Design review of a minibinder against a metal-sensitive transcriptional repressor

A lone glycine sits in the helical site on this target, a metal-sensitive transcriptional repressor from Eubacteriales. It is the only residue there without a side chain, on a surface made largely of hydrophobic and basic residues.

The target sequence is: MAEHAEAAKPDAAEKKAEHKEGKPCCCHKKKERSEKEYKDLIHRLNRIEGQIRGIRNMVEQDAYCPDILIQVAAANAALNSFNKVLLGNHLRTCVANDIREGHDETIDELLKVLQRLMK

The starting binder has 86 residues and meets the site with helices 1 and 4. Its sequence is: SQLLLEAMKALYYYFVRQQLADDPEAFEKMMSKDLKTEKDVLDAYEESAQKVNKIFDNKDEDDQQWYKSFALFFKAFKEVYDRNNQ

The two are predicted to dock like this:
């Protein structure tokens, strides 16, 4: 049997509970790419964690406020980059398939997320 | 549907902000589009993508990959639009 070759189920509510791989709903055949994406996302978060720790140290040492704010801006930029990678992966896989199949509930969810990201 | 149109408009403006912010003339032009229909969004995306293509090699690797992912996504949108509007 093809490895979950039904890549796109026509009814999204029908049986999410049956997917045994425990991966994103539409990416089971791309487990190898999923692992690369996972490692990249984790490495980005590790770098951001280091940036936050650096900001904490600057506060503890009474660093000049504008210098701290510059580092906060850098951390924000890194988070924005992380968001773009995560959203891009989701758009080209799950959302693209949902649009092709006319699944409106995913579109509404995406719109709400985008509204928060753009504030 | 109206919901799809609203989501596509939001994605378009997010794309312009992420890809054209460093070109003020292009950014202002593409952000000022009055997008009333799915065709308007598709046409605006194509115009903005052409502008991004001219500066693509100057973008960092994350922005390049993001653009490619977005292009694949908008291709799916266009396929559905074309199918529904023959």
């Amino acid at each position: 049997m093809a490895e979950h070759a039904e890549a796109a189920k026509p009814d999204a509510a029908e049986k999410k509970a049956e997917h045994k791989e425990g991966k994103p709903c539409c990416c089971h055949k791309k487990k190898e790419r999923s692992e690369k994406e996972y490692k990249d996302l984790i490495h980005r978060l590790n770098r951001i964690e280091g940036q936050i720790r650096g900001i904490r140290n600057m506060v503890e040492q009474d660093a000049y406020c504008p210098d701290i704010l510059i580092q906060v801006a850098a951390a924000n930029a890194a988070l924005n980059s992380f968001n773009k990678v995560l959203l891009g992966n989701h758009l080209r896989t799950c959302v693209a398939n949902d649009i092709r199949e006319g699944h409106d509930e995913t579109i509404d969810e995406l719109l709400k997320v985008l509204q928060r990201l753009m504030k | 549907s109206q919901l799809l149109l609203e989501a596509m408009k939001a994605l378009y403006y997010y794309f312009v902000r992420q890809q054209l912010a460093d070109d003020p003339e292009a950014f202002e032009k593409m952000m000022s589009k009055d997008l009333k229909t799915e065709k308007d969004v598709l046409d605006a995306y194509e115009e903005s993508a052409q502008k991004v293509n001219k500066i693509f090699d100057n973008k960092d690797e994350d922005d390049q990959q993001w653009y490619k992912s977005f292009a694949l996504f908008f291709k799916a949108f266009k396929e559905v639009y074309d199918r529904n509007n023959q």

Every structure and outcome here comes from computational prediction, and none has been measured. Each variant is built on and compared with the best design so far, called the incumbent.

Where L4F is made, the binder's predicted affinity is roughly preserved. Leu4, on helix 1, rests against the target's Ile99 and Ile107, while phenylalanine keeps only Ile99. The larger ring appears to be tolerated without adding anything, and the starting design remains the incumbent.

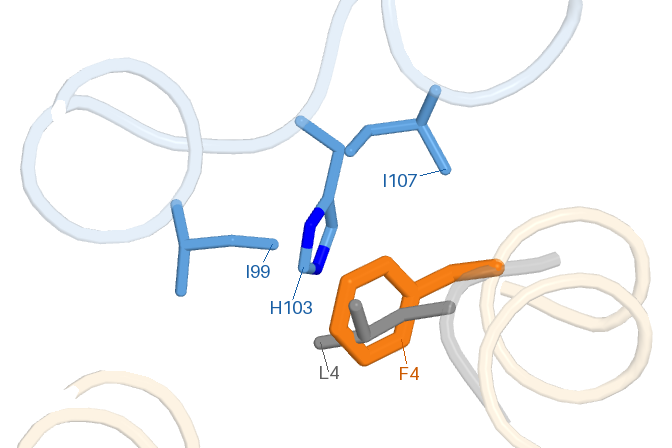
L4F is shown with target Ile99, His103 and Ile107, with the old side chain in gray, the new one in orange and target residues in blue. Here and below, any dashes link polar atoms that lie close in one sampled model; a bond that most other predictions lack is treated as absent in the text.

Variant A7V has lower predicted affinity than the incumbent. Ala7, on helix 1, only grazes the target's Ile107, Leu111 and Leu114, and with valine the complex cannot be modelled reliably. A branched side chain may crowd this spot or suit the helix less well.

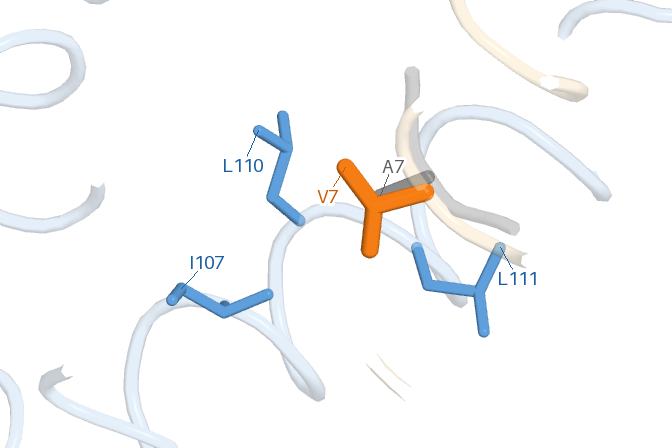
A7V is shown with target Ile107, Leu110 and Leu111.

E79L is predicted to be affinity-reducing. Glu79, on helix 4, forms a salt bridge with the target's Arg100, and the leucine variant has no dependable placement. A purely hydrophobic group is plausibly a poor neighbor for that charged side chain.

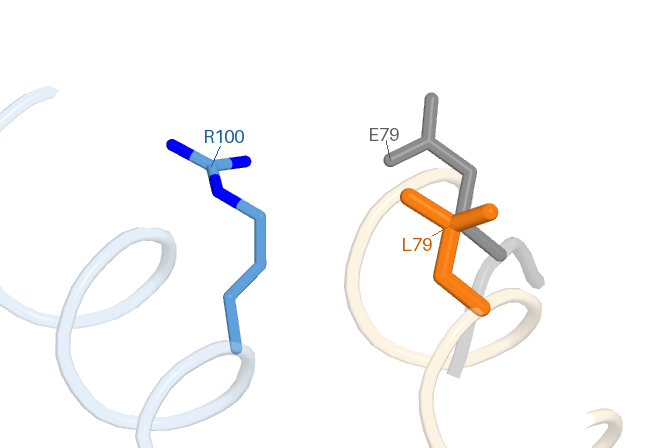
E79L is shown with target Arg100.

Set against the incumbent, E79Q is computed to be about equivalent. Glutamine gives up the salt bridge and hardly meets the target's Arg100. Taken with the leucine result, this suggests that polarity matters more here than charge. Glu79 stays.

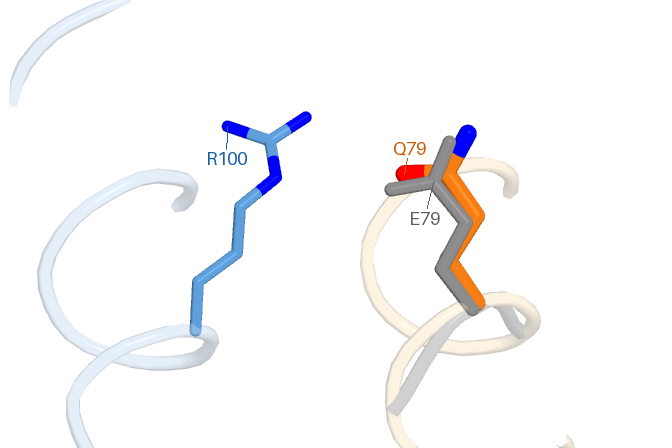
E79Q is shown with target Arg100.

L11Y yields what is predicted to be a looser binder. Leu11, on helix 1, nestles among the target's Leu91, Leu110 and Leu114. The tyrosine variant gives no trustworthy structure, but a larger ring with a polar hydroxyl probably fits badly into this cluster of leucines.

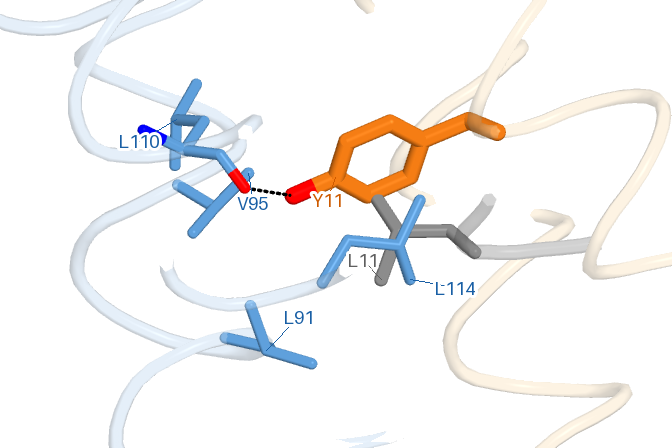
L11Y is shown with target Leu91, Val95, Leu110 and Leu114.

L3F gives a binder expected to grip the target less firmly than the incumbent. Leu3, near the start of helix 1, lies against the target's Asp108. With phenylalanine the docking is uncertain, and that original contact does not explain the loss.

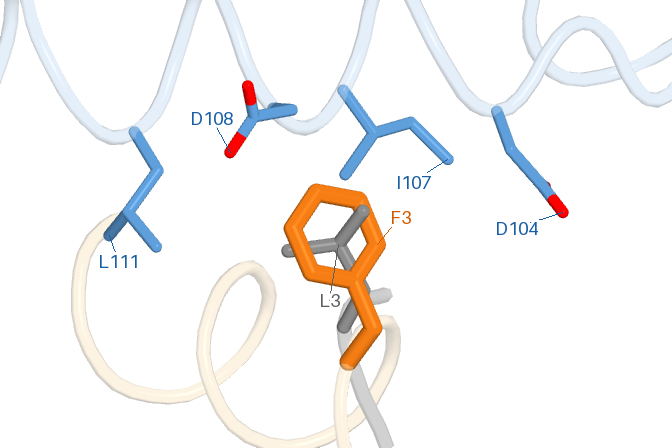
L3F is shown with target Asp104, Ile107, Asp108 and Leu111.

Where M8Q is made, predicted affinity slips. Met8, on helix 1, covers the target's Ile99, and the glutamine variant finds no clear binding position. The two side chains have similar reach, so the likely cost is placing a polar amide against a hydrophobic surface.

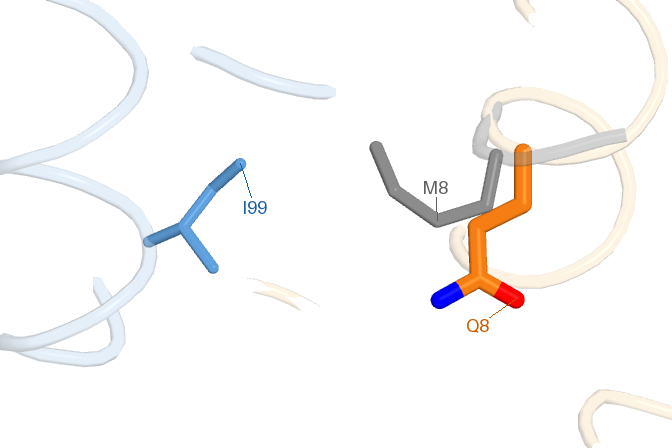
M8Q is shown with target Ile99.

Variant A76E shows decreased affinity in the prediction. Ala76, on helix 4, fits against the target's Ala96 and Arg100. Glutamate could in principle pair with the arginine, but no convincing complex emerges, perhaps because the helices pass too close for a long side chain.

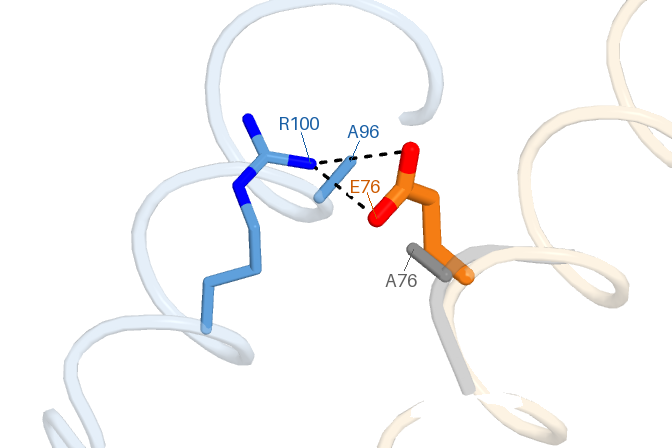
A76E is shown with target Ala96 and Arg100.

V80Q is modelled as roughly affinity-neutral and is not kept. Val80, on helix 4, touches the target's Ile99 and Arg100, whereas glutamine retains only Arg100. The binder's Ala76 loses its packing and Glu79 its salt bridge, while Leu3 picks up target Ile107. The interface seems able to absorb this rearrangement.

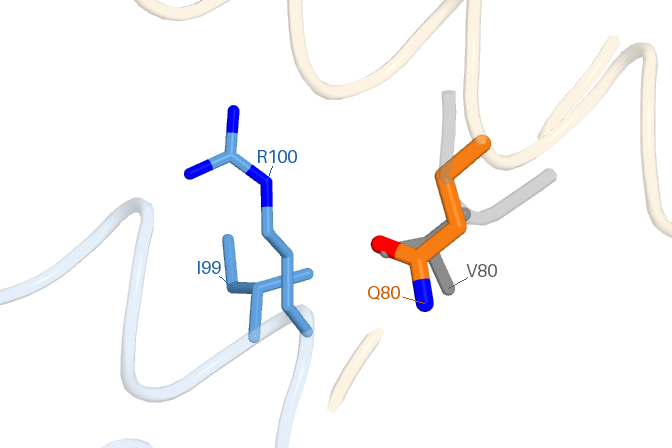
V80Q is shown with target Ile99 and Arg100.

Compared with the incumbent, R83P comes out about level in the prediction. Arg83, late in helix 4, just brushes the target's Arg100, and proline makes no lasting contact. Proline usually disrupts a helix, but it may cost little so near the end of the chain. Arg83 stays.

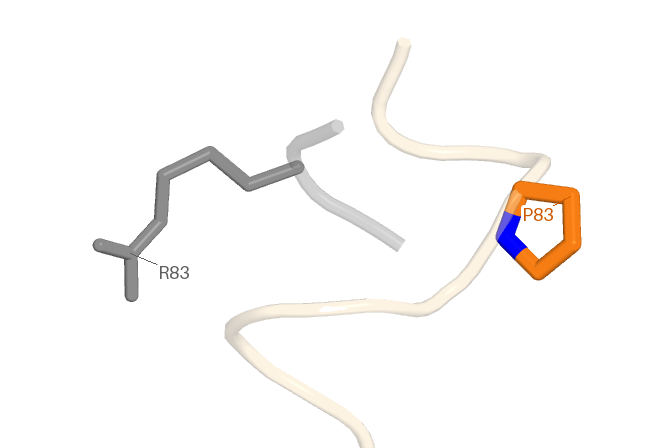
R83P is shown with the old binder laid onto the new pose and no target residue close enough to draw.

D63E, applied to the incumbent, is predicted to loosen binding. Asp63, on helix 4, forms a salt bridge with the target's Lys84, and the glutamate variant cannot be placed with confidence. Since the charge is unchanged, the extra methylene may spoil the geometry of the pair.

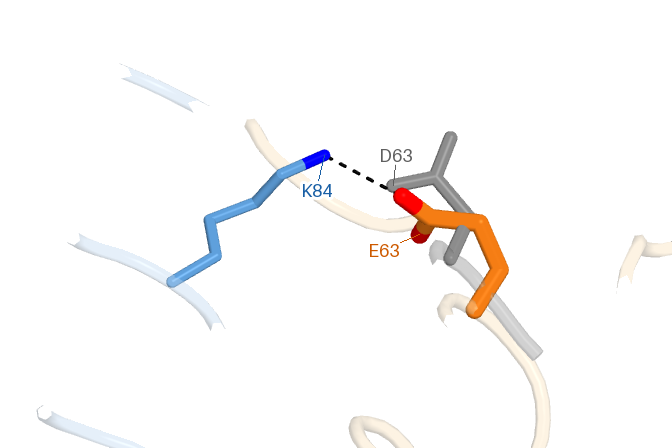
D63E is shown with target Lys84.

A76R yields a binder whose modelled grip is weaker than the incumbent's. Alanine's close fit against target Ala96 and Arg100 again gives way to an unresolved complex. Long side chains of both charges now fare worse, which points to limited room more than to the sign of the charge.

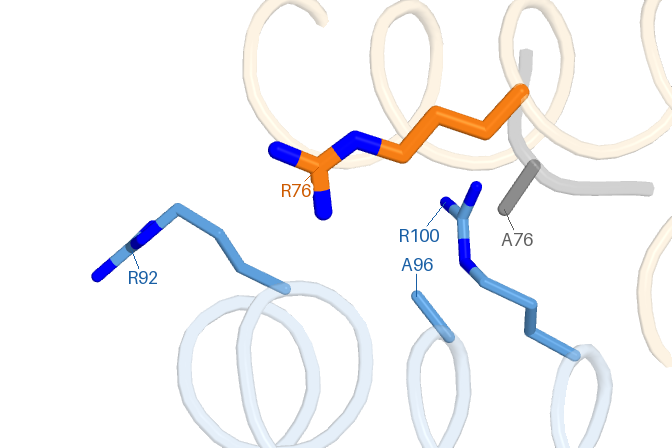
A76R is shown with target Arg92, Ala96 and Arg100.

Where S69D is made, predicted affinity climbs. Ser69, on helix 4, sits over the target's Gly88, the glycine of the site. Aspartate keeps that contact and also reaches target Arg92, packing against it and forming a salt bridge. The new charge pair probably outweighs the loss of contact between the binder's Val80 and target Arg100. The S69D variant becomes the incumbent.

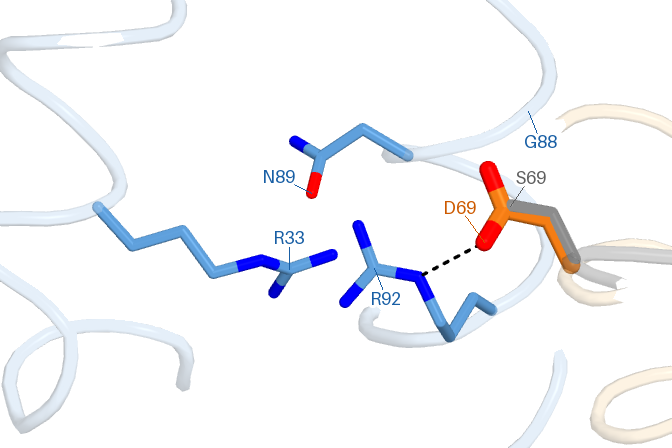
S69D is shown with target Arg33, Gly88, Asn89 and Arg92.

Variant A76G has far lower predicted affinity than the new incumbent. Glycine removes the methyl group that meets target Ala96 and Arg100, and no reliable binding mode remains. Lost packing and a more flexible helix may both contribute. With the longer replacements also worse, alanine appears to be the size this position suits.

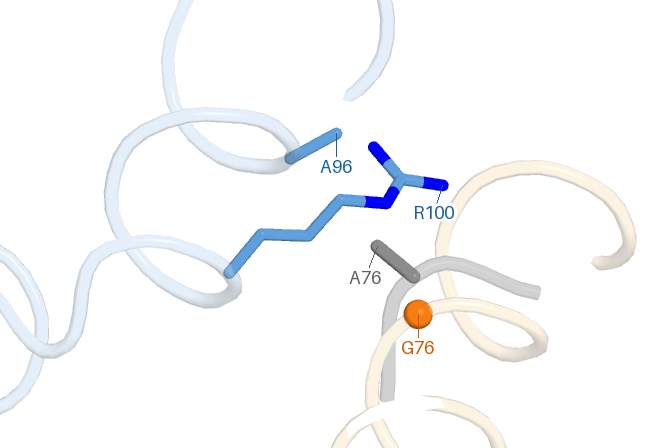
A76G is shown with target Ala96 and Arg100.

F73V is predicted to be affinity-enhancing. In the incumbent, Phe73 on helix 4 spans the target's Leu91, Val95, Ala96 and Ile99, while valine touches only Leu91 and Val95. Around it, the binder's Ala76 and Phe77 gain target Ile99, and Leu3 gains target Ile107. The binder's Leu4, Leu11 and Trp66 lose target Ile99, Leu91 and Gly88, respectively. One reading is that removing the ring lets the later part of helix 4 settle onto Ile99. F73V is carried forward with S69D.

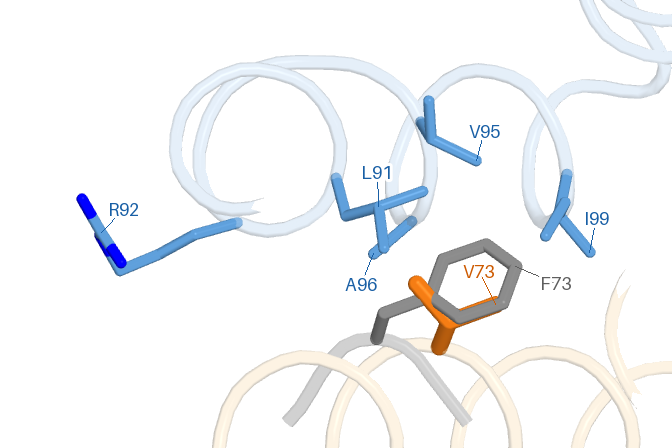
F73V is shown with target Leu91, Arg92, Val95, Ala96 and Ile99.

Against that incumbent, W66L is computed to be better. Trp66, on helix 4, leans on the target's Lys84 and Leu87, and leucine keeps only Lys84. On helix 1, the binder's Tyr13 gains target Met118 as Tyr14 loses target Leu117. The contacts alone do not explain the gain, though a smaller hydrophobic side chain may seat more easily along the lysine's carbon chain. W66L joins the incumbent.

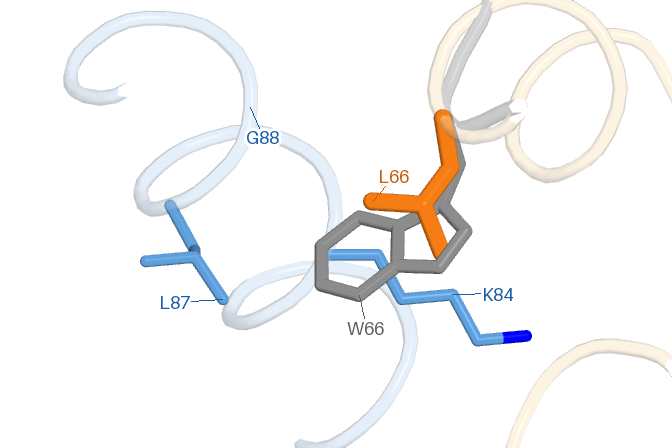
W66L is shown with target Lys84, Leu87 and Gly88.

Q18E yields a binder predicted to be about equivalent to the incumbent. Gln18, on helix 1, lies against the target's Lys84. Glutamate keeps that contact and adds a salt bridge to it and a hydrogen bond to target Asn80, while the binder's Arg17 gains a hydrogen bond to the backbone of target Leu117. The cost of taking these polar groups out of water may cancel the benefit. Gln18 stays.

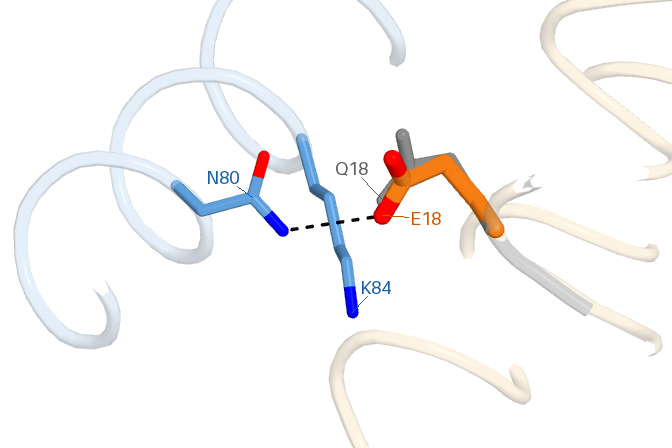
Q18E is shown with target Asn80 and Lys84.

R17M gives a binder expected to grip about as firmly as the incumbent. Arg17, on helix 1, rests on the target's Met118 and hydrogen-bonds to its backbone. Methionine keeps only the packing, and the binder's Tyr13 also lets go of Met118. The hydrogen bond seems to contribute little, and the mutation is not kept.

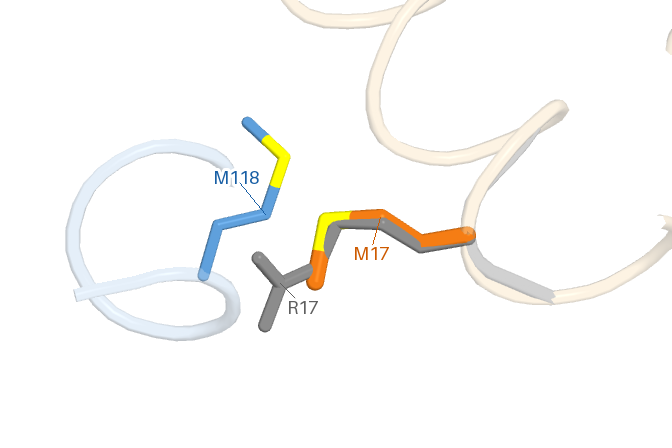
R17M is shown with target Met118.

Where R17Q is made, predicted affinity is again largely preserved. Glutamine loses the hydrogen bond and scarcely reaches the target's Met118, and the binder's Tyr13 loses that residue too. Even the packing at position 17 therefore looks dispensable. The incumbent is unchanged.

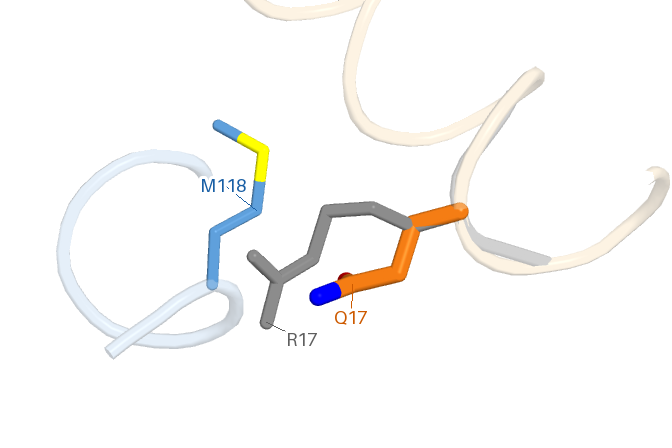
R17Q is shown with target Met118, with the old binder laid onto the new pose.

The best design overall is W66L+S69D+F73V, which is predicted to bind far better than the start and has a confidently modelled interface. Its sequence is: SQLLLEAMKALYYYFVRQQLADDPEAFEKMMSKDLKTEKDVLDAYEESAQKVNKIFDNKDEDDQQLYKDFALVFKAFKEVYDRNNQ

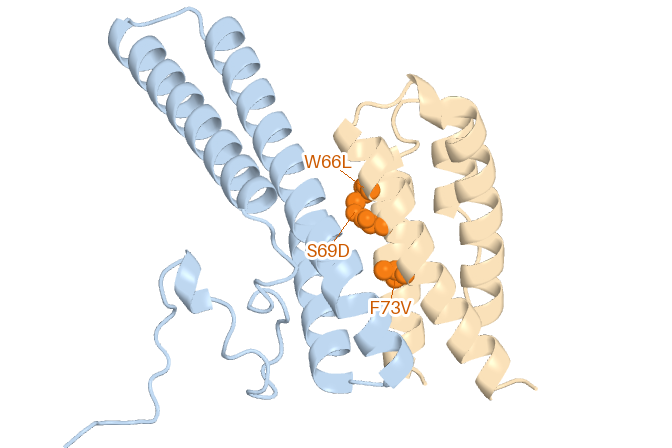
The whole final complex is shown with the target in pale blue, the binder in pale orange and the side chains of W66L+S69D+F73V as orange spheres.

The predictions favor a binder that covers this target's hydrophobic surface with side chains of modest size. On helix 1, that means Leu11 among target Leu91, Leu110 and Leu114, with leucine at 3, alanine at 7 and a hydrophobic residue such as methionine at 8. On helix 4, they prefer leucine at 66 and valine at 73 to the larger aromatics, and alanine at 76 against target Ala96, Ile99 and Arg100. They also favor short acidic side chains facing basic residues, with binder Asp63 at target Lys84 and binder Asp69 at target Arg92.

Binder positions 4, 17, 18, 80 and 83 tolerate the replacements tried, and 79 accepts a neutral polar residue, so not every salt bridge is expected to help. The predictions argue against added bulk at 3, 7 and 11, a polar amide at 8, a longer acid at 63 and leucine at 79. At 76 they disfavor long charged side chains and, most strongly, glycine.